A minibinder against a bacterial DUF2853 protein

A proline, sitting in a helix just after a loop glycine, is the most distinctive residue of this site on a bacterial DUF2853 domain-containing protein. The binder is a three-helix minibinder of 66 residues. All structures and effects described here come from computation rather than experiment.

Target sequence: MSKFDEKVAAYKANMEKLGIAYDADKLVICTKACGPSIYNKDGETVSGSDQTELDRVKNNYLIKKLGLTESDDLDGIINHAIETMGKSNRNKYRAIFYYICSEKVGKFPA

Starting design: SNEELVEEGLKIYRKMLREEGIMSEKNIDKLIKKLRKYIKEKGIKFKEISEKEYIKKYNEIAYNVQ

A model of the two together, with the target as the first chain:
Amino acid sequence: MSKFDEKVAAYKANMEKLGIAYDADKLVICTKACGPSIYNKDGETVSGSDQTELDRVKNNYLIKKLGLTESDDLDGIINHAIETMGKSNRNKYRAIFYYICSEKVGKFPA
Amino acid sequence: SNEELVEEGLKIYRKMLREEGIMSEKNIDKLIKKLRKYIKEKGIKFKEISEKEYIKKYNEIAYNVQ
Repeated sequence: MSKFDEKVAAYKANMEKLGIAYDADKLVICTKACGPSIYNKDGETVSGSDQTELDRVKNNYLIKKLGLTESDDLDGIINHAIETMGKSNRNKYRAIFYYICSEKVGKFPA
Repeated sequence: SNEELVEEGLKIYRKMLREEGIMSEKNIDKLIKKLRKYIKEKGIKFKEISEKEYIKKYNEIAYNVQ
């Protein structure tokens, strides 16, 4: 089992623990959208209380990958993901954060 | 030459990783070294392609070197 496959399996287990229904192929897409940061502990998670990290989700994912603009409610999308994963959750995996954002807006990267 | 195309692609990929602001310079350097070594060992060939295509190809390779 590859290191990538191990990460996807861990994210599936975490989504199941959180009680979030998911499409496995879409989760793979979101995991790939994170790039190689998934192999670094600090890079693979998003702090819900760190605005710099949340701004990076906006810029790297919502804008660049999903094609959203300032006319979209970018903050609302981010806050939805934080609340869905739990404000006190210390393991907000970036791939799952991306997935929840994508389901909220109905857009996944190609 | 293929070596020139590989290095141009690595420059583009490093720039993209820096602009994302997620990985430390130390971890970017480690990844670039692993990518260069893997590409040489596997004999991977590149064509002159767009920046988007270089980034896509290097992301795919990056999943294999971890």

That proline is the target's P36, touched at the outset by binder residues L17 in helix 1, M23 in the following loop and L31 in helix 2. The same stretch of binder, from E20 to N27, also reaches target S37, N40, G43, R56, N60 and R94, while Y63 in helix 3 and the terminal Q66 meet target F4, K32, G35 and Y39. Each variant is made from the working design, the best so far, and compared with it. All changes are in the binder.

With E60→D/Y63→F, the predicted interaction is greatly reinforced. Y63 lies against target F4, K32 and G35 and hydrogen-bonds to the K32 backbone. Phenylalanine gives up that bond but keeps the packing and adds target I38 and Y39, so the ring may settle better among these largely nonpolar neighbors without its hydroxyl. Position 60 has no steady contact either way, though its share cannot be separated out. Both changes enter the working design.

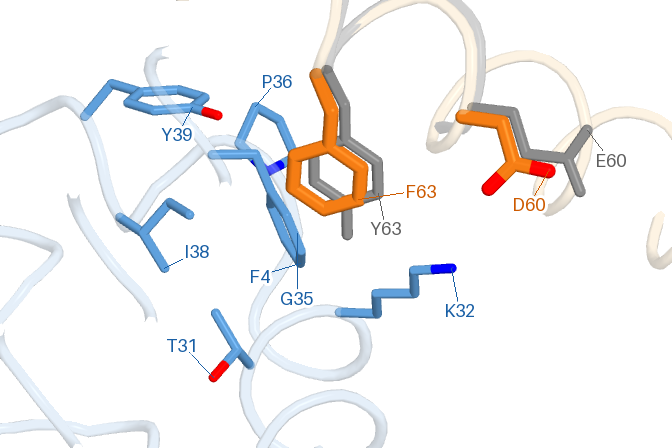
Y63→F and E60→D with target F4, K32, G35, I38 and Y39; old side chains are gray, new ones orange and target residues blue. Here and below, any dashes link polar atoms that lie close in one sampled model; the text counts only contacts that most of the models share.

Given G21→S/N59→S, predicted binding drops sharply, and the binder has no reliable placement. G21 in the loop hydrogen-bonds through its backbone to target R56, whereas N59 in helix 3 only grazes target G35 and P36. Glycine allows backbone angles that other residues resist, so serine may distort the loop.

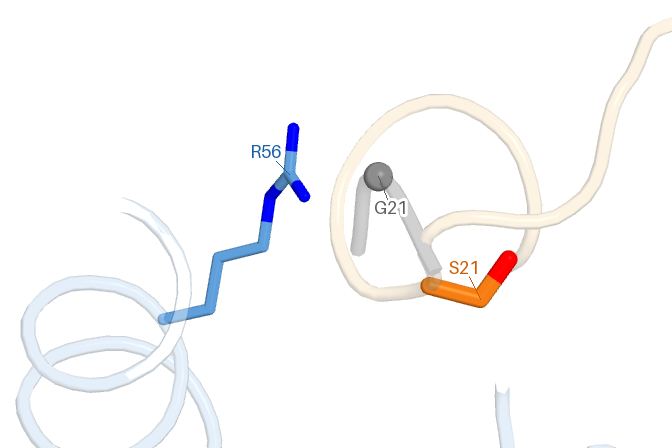
G21→S beside target R56, overlaid on the earlier pose.

The K30→E/N64→Q variant is predicted to bind more tightly than the working design. Neither position, in helices 2 and 3 respectively, touches the target steadily before or after, so contacts do not explain the gain. Both changes are carried forward.

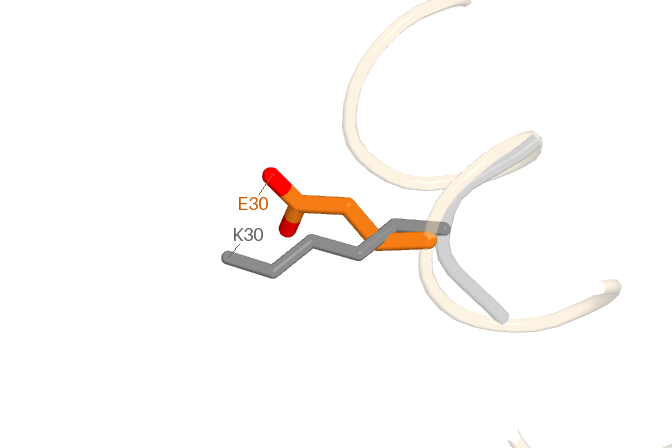
K30→E, with no target residue near enough to draw.

For M23→S/N27→S, the modelled fit is likely much worse. M23 covers target P36 and S37, and N27 in helix 2 rests on target N40. S23 merely brushes N40, S27 has no lasting contact, and binder L17 also comes off P36. The serines seem too short to fill the space here.

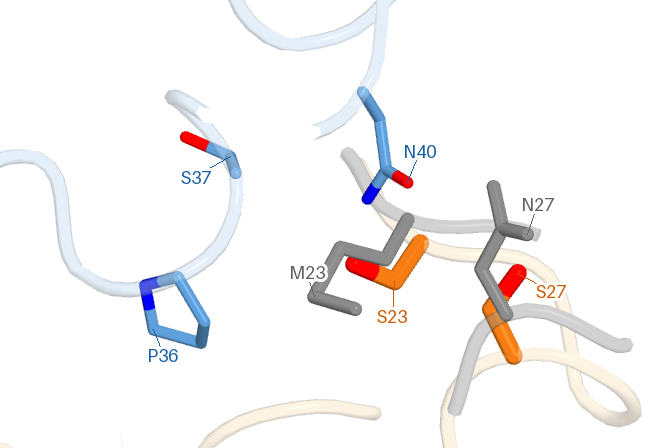
M23→S and N27→S with target P36, S37 and N40.

By the model's reckoning, N59→M/A62→S makes a stronger binder. Both helix 3 positions previously only skim the target. Now M59 lies against target G35 and P36, and S62 against P36. A flexible nonpolar chain suits the exposed glycine backbone and proline ring, but either change could be responsible. The working design takes both.

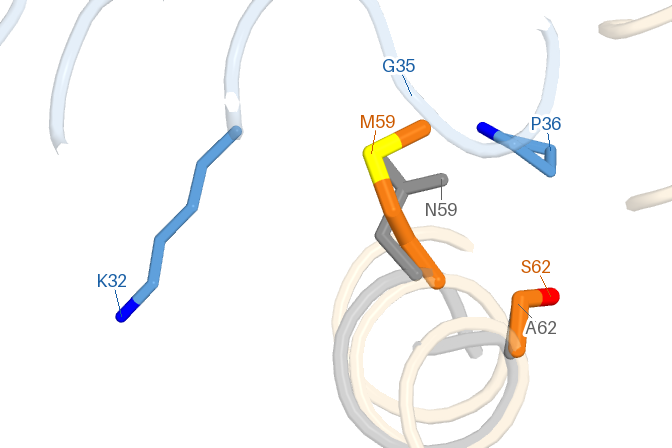
N59→M and A62→S with target K32, G35 and P36.

With M23→N/F63→L, the predicted interaction is severely undermined, and no convincing complex forms. The pair replaces the methionine over target P36 and S37 with a shorter, polar residue, and the ring between target F4 and Y39 with a smaller aliphatic group. Losing nonpolar surface in two places is a plausible cause.

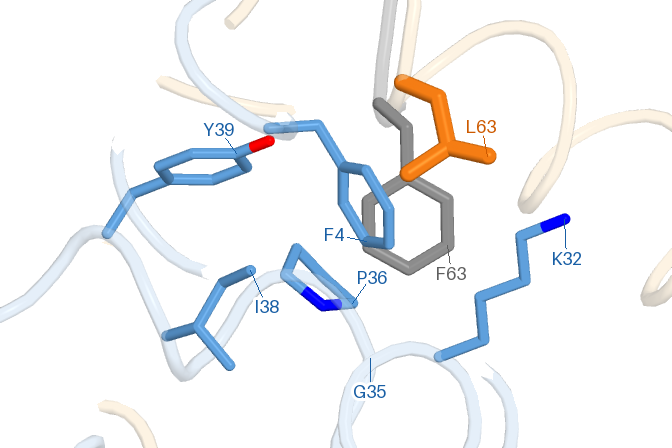
F63→L near target F4, K32, I38 and Y39, overlaid on the earlier pose.

Modelled binding, given I22→G/N27→E, falls steeply, leaving the binder's position uncertain. I22 reaches from the loop to target G43 and R94, and glycine has no side chain to do that with. Glutamate meanwhile brings a longer, charged group to where N27 meets target N40. Either could disturb the contact.

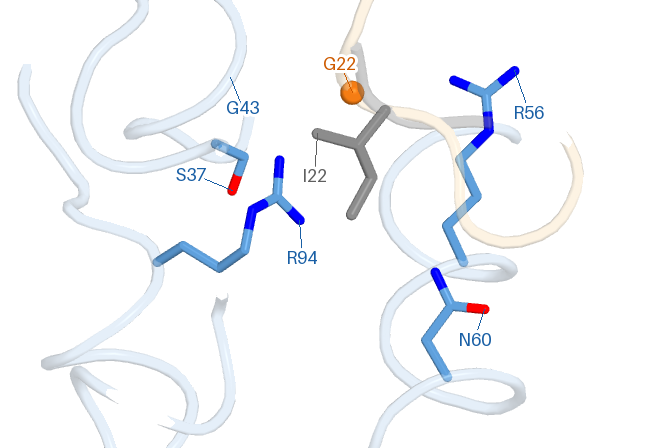
I22→G near target G43 and R94, overlaid on the earlier pose.

The N27→E/F63→Y variant is expected to bind far less tightly, again without a dependable pose. Tyrosine restores the hydroxyl beside target K32, but the starting design docks with Y63, so that alone seems an incomplete explanation. Suspicion also falls on E27 beside target N40, which this variant shares with the previous one.

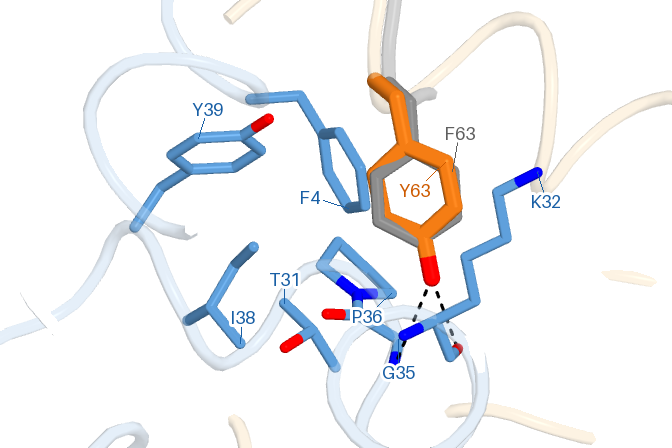
F63→Y with target F4, K32, G35, I38 and Y39.

The computed fit for M59→L/S62→I is likely far poorer than that of the working design. L59 keeps target G35 but lets go of P36, while I62 still touches P36 as serine does. Both new side chains are branched and may fit this surface awkwardly. More hydrophobicity is not in itself enough.

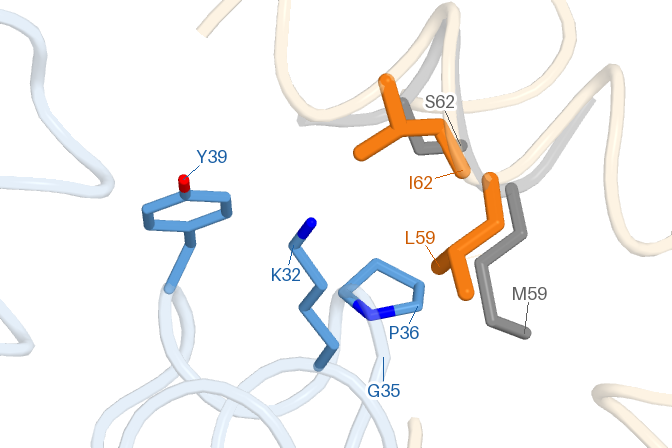
M59→L and S62→I with target K32, G35, P36 and Y39.

The model makes L31→F/S62→A a much weaker binder. F31 still meets target P36, but A62 does not. In addition, binder M59 loses target G35, and binder F63 loses G35 and I38. The bulkier ring may push helix 3 out of position, or the missing serine may let it slip.

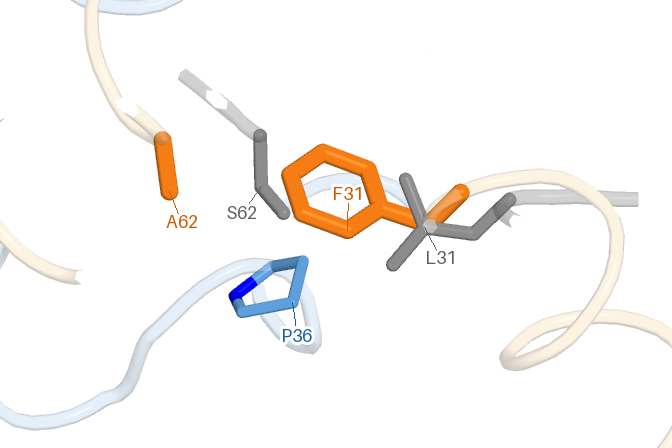
L31→F and S62→A with target P36.

With L17→Q/L31→W, the modelled interaction is heavily undermined. Both residues still contact target P36, the tryptophan adds target Y39, and the backbone of binder S62 gains a hydrogen bond to Y39. Yet three binder residues lose packing: E20 on target N60, M59 on G35 and S62 on P36. A polar amide and a large indole around the proline appear to shift the binder's seating.

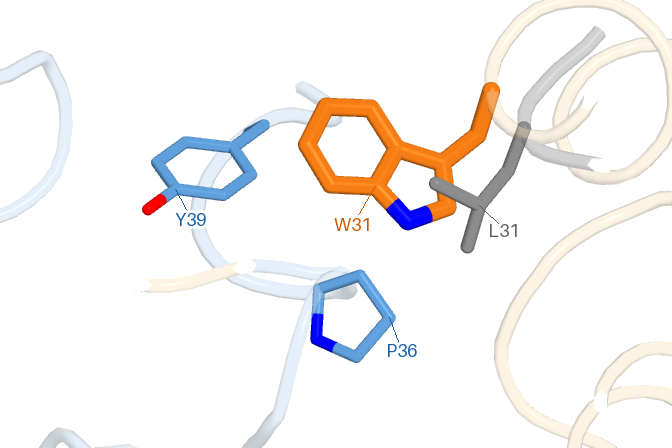
L31→W with target P36 and Y39.

Given E20→S/M59→Y, predicted binding drops a long way, and no trustworthy pose emerges. E20, at the end of helix 1, packs against target N60 and hydrogen-bonds to it through its backbone. Serine could in principle keep that bond but offers less packing, and a rigid tyrosine may crowd target G35 and P36 where methionine can bend.

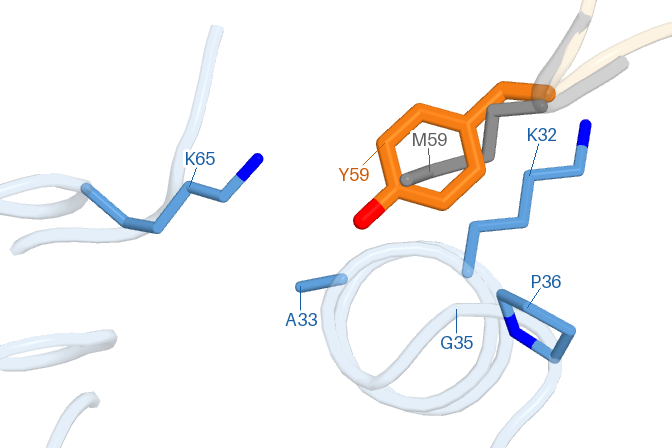
M59→Y near target K32, G35 and P36, overlaid on the earlier pose.

The complex with L17→I/G21→V is predicted to be far less tight, and its arrangement is unresolved. Isoleucine moves the branch point of the side chain facing target P36, and valine restricts the backbone that bonds to target R56. Both replacements of G21 so far accompany a lost pose, which suggests that the loop needs glycine, although neither comes alone.

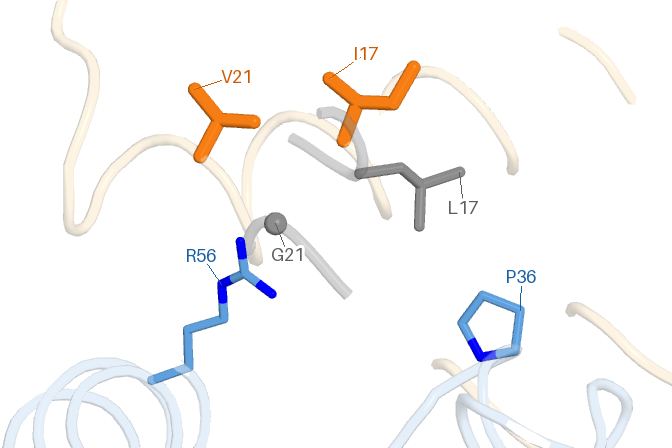
L17→I and G21→V with target P36 and R56.

For M23→Q/L31→F, the predicted fit is likely much worse. Q23 keeps target S37 and gains a hydrogen bond to N40 but leaves P36, which F31 still touches. Binder N27 loses target N40, S62 loses P36, and F63 loses I38. The new bond apparently cannot repay the lost packing. F63 also parts from I38 in the earlier F31 variant, hinting that bulk at 31 disturbs helix 3.

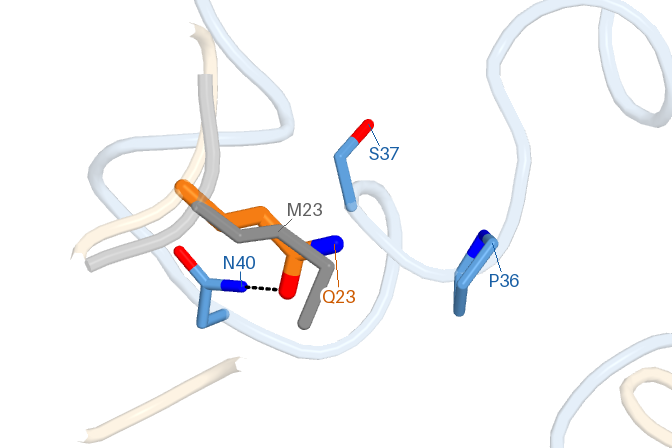
M23→Q with target P36, S37 and N40.

By the model's estimate, Y13→F/F63→I is a weaker binder. I63 keeps target F4, K32 and G35 and makes a backbone hydrogen bond to Y39, but no longer packs against I38 or Y39. In helix 1, F13 loses the tyrosine's faint contact with target P36, and binder L17 loses P36 too. Isoleucine seems to cover only part of the surface that the ring spans.

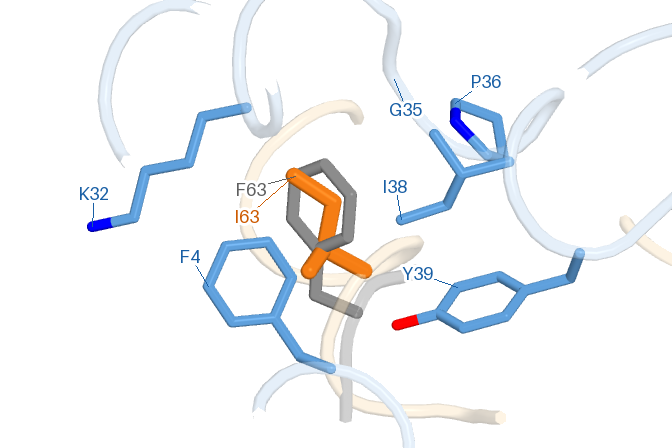
F63→I with target F4, K32, G35, I38 and Y39.

With N27→S/S62→A, the computed interaction is strongly undermined. S27 trades packing on target N40 for a hydrogen bond to it, and A62 loses target P36. These small differences hardly account for so large a fall, but each change has now appeared in two much poorer variants.

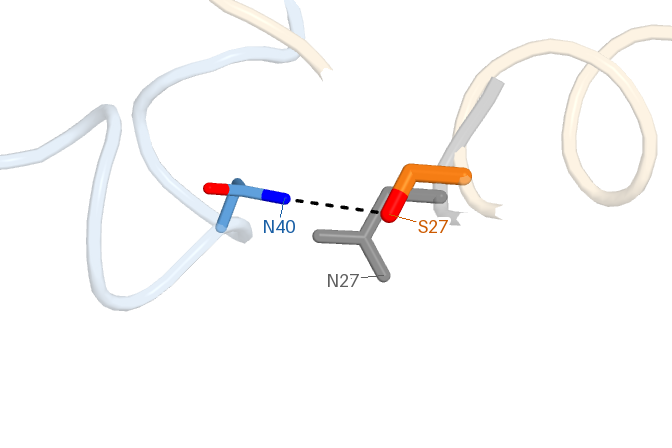
N27→S with target N40.

Predicted binding, given E3→K/M59→N, stays about level. Position 3 in helix 1 makes no steady contact with either charge. N59 replaces the packing on target G35 and P36 with a hydrogen bond to the backbone of target K32. Methionine therefore looks dispensable, and S62 may deserve some credit for their earlier joint gain. The working design stays unchanged.

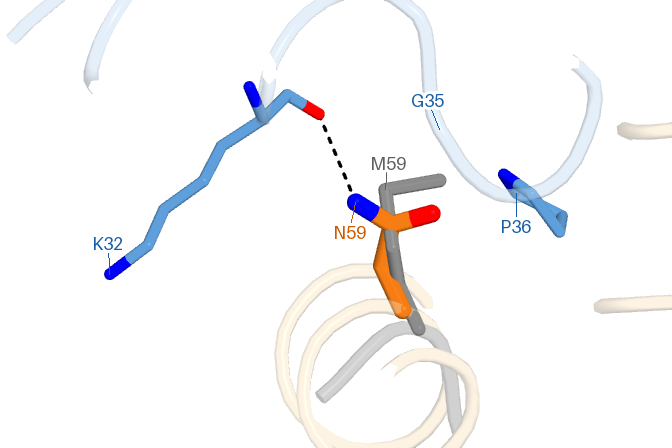
M59→N with target K32, G35 and P36.

The Y13→R/F63→L variant is predicted to bind far less tightly, with no settled placement. Arginine brings a charge to where Y13 skims target P36, and leucine again removes the ring that reaches target I38 and Y39. Both L63 variants lose the pose while the I63 variant keeps it, so side-chain shape or the accompanying changes probably matter as well as aromaticity.

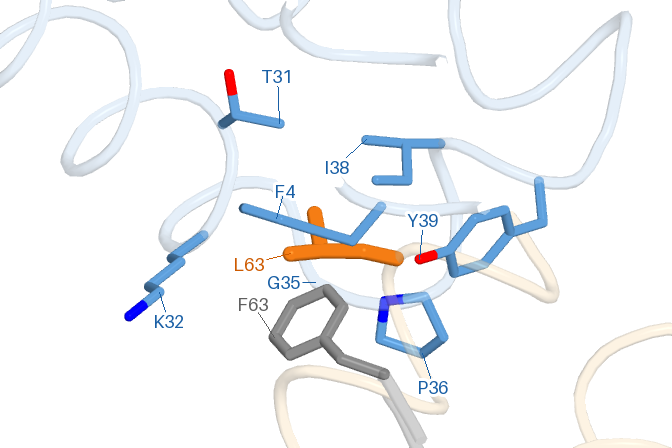
F63→L near target F4, G35, I38 and Y39, overlaid on the earlier pose.

The modelled fit for L17→S/Q66→E is likely far worse, and the binder cannot be placed with confidence. Serine strips away the nonpolar side chain that meets target P36, while glutamate adds a charge where Q66 rests on target Y39. Uncovering the proline is a plausible cause, but the two effects cannot be told apart.

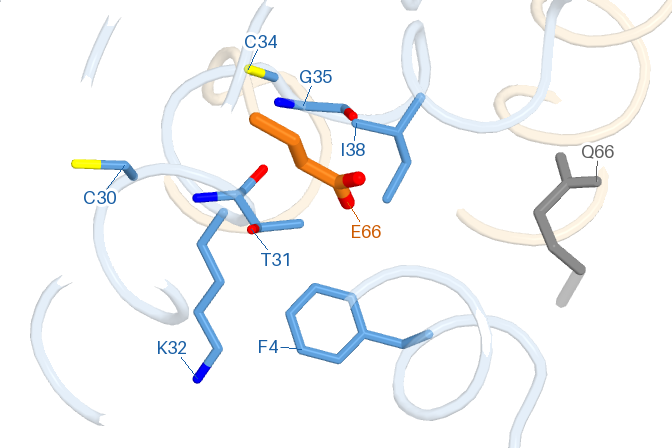
Q66→E near target F4, K32, G35 and I38, overlaid on the earlier pose.

The best design overall carries K30→E/N59→M/E60→D/A62→S/Y63→F/N64→Q. Its interface is modelled with confidence, and its predicted binding is far better than that of the starting design.

Final design: SNEELVEEGLKIYRKMLREEGIMSEKNIDELIKKLRKYIKEKGIKFKEISEKEYIKKYMDISFQVQ

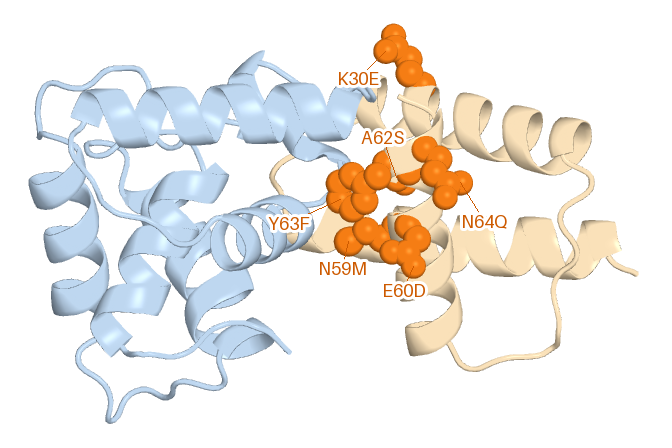
The final complex, with the target pale blue, the binder pale orange and side chains that differ from the start as orange spheres.

Bearing in mind that the changes come in pairs, the predictions favor a close, mostly nonpolar enclosure of target P36: leucines at binder positions 17 and 31, methionine at 23 and a small serine at 62. Position 59 accepts either methionine over target G35 and P36 or asparagine bonded to the target backbone. Phenylalanine is preferred at 63, spanning target F4, K32, G35, I38 and Y39. They also favor keeping the binder's E20, G21 and I22 against target N60, R56, G43 and R94, with neutral amides at 27 and 66 beside target N40 and Y39.

The predictions argue against polar replacements at binder positions 17 and 23, large rings at 31 or 59, any side chain at 21, serine or glutamate at 27, alanine or isoleucine at 62, and aliphatic substitutes at 63. Around the proline, keeping the surrounding packing intact appears to matter more than adding bulk or one more hydrogen bond.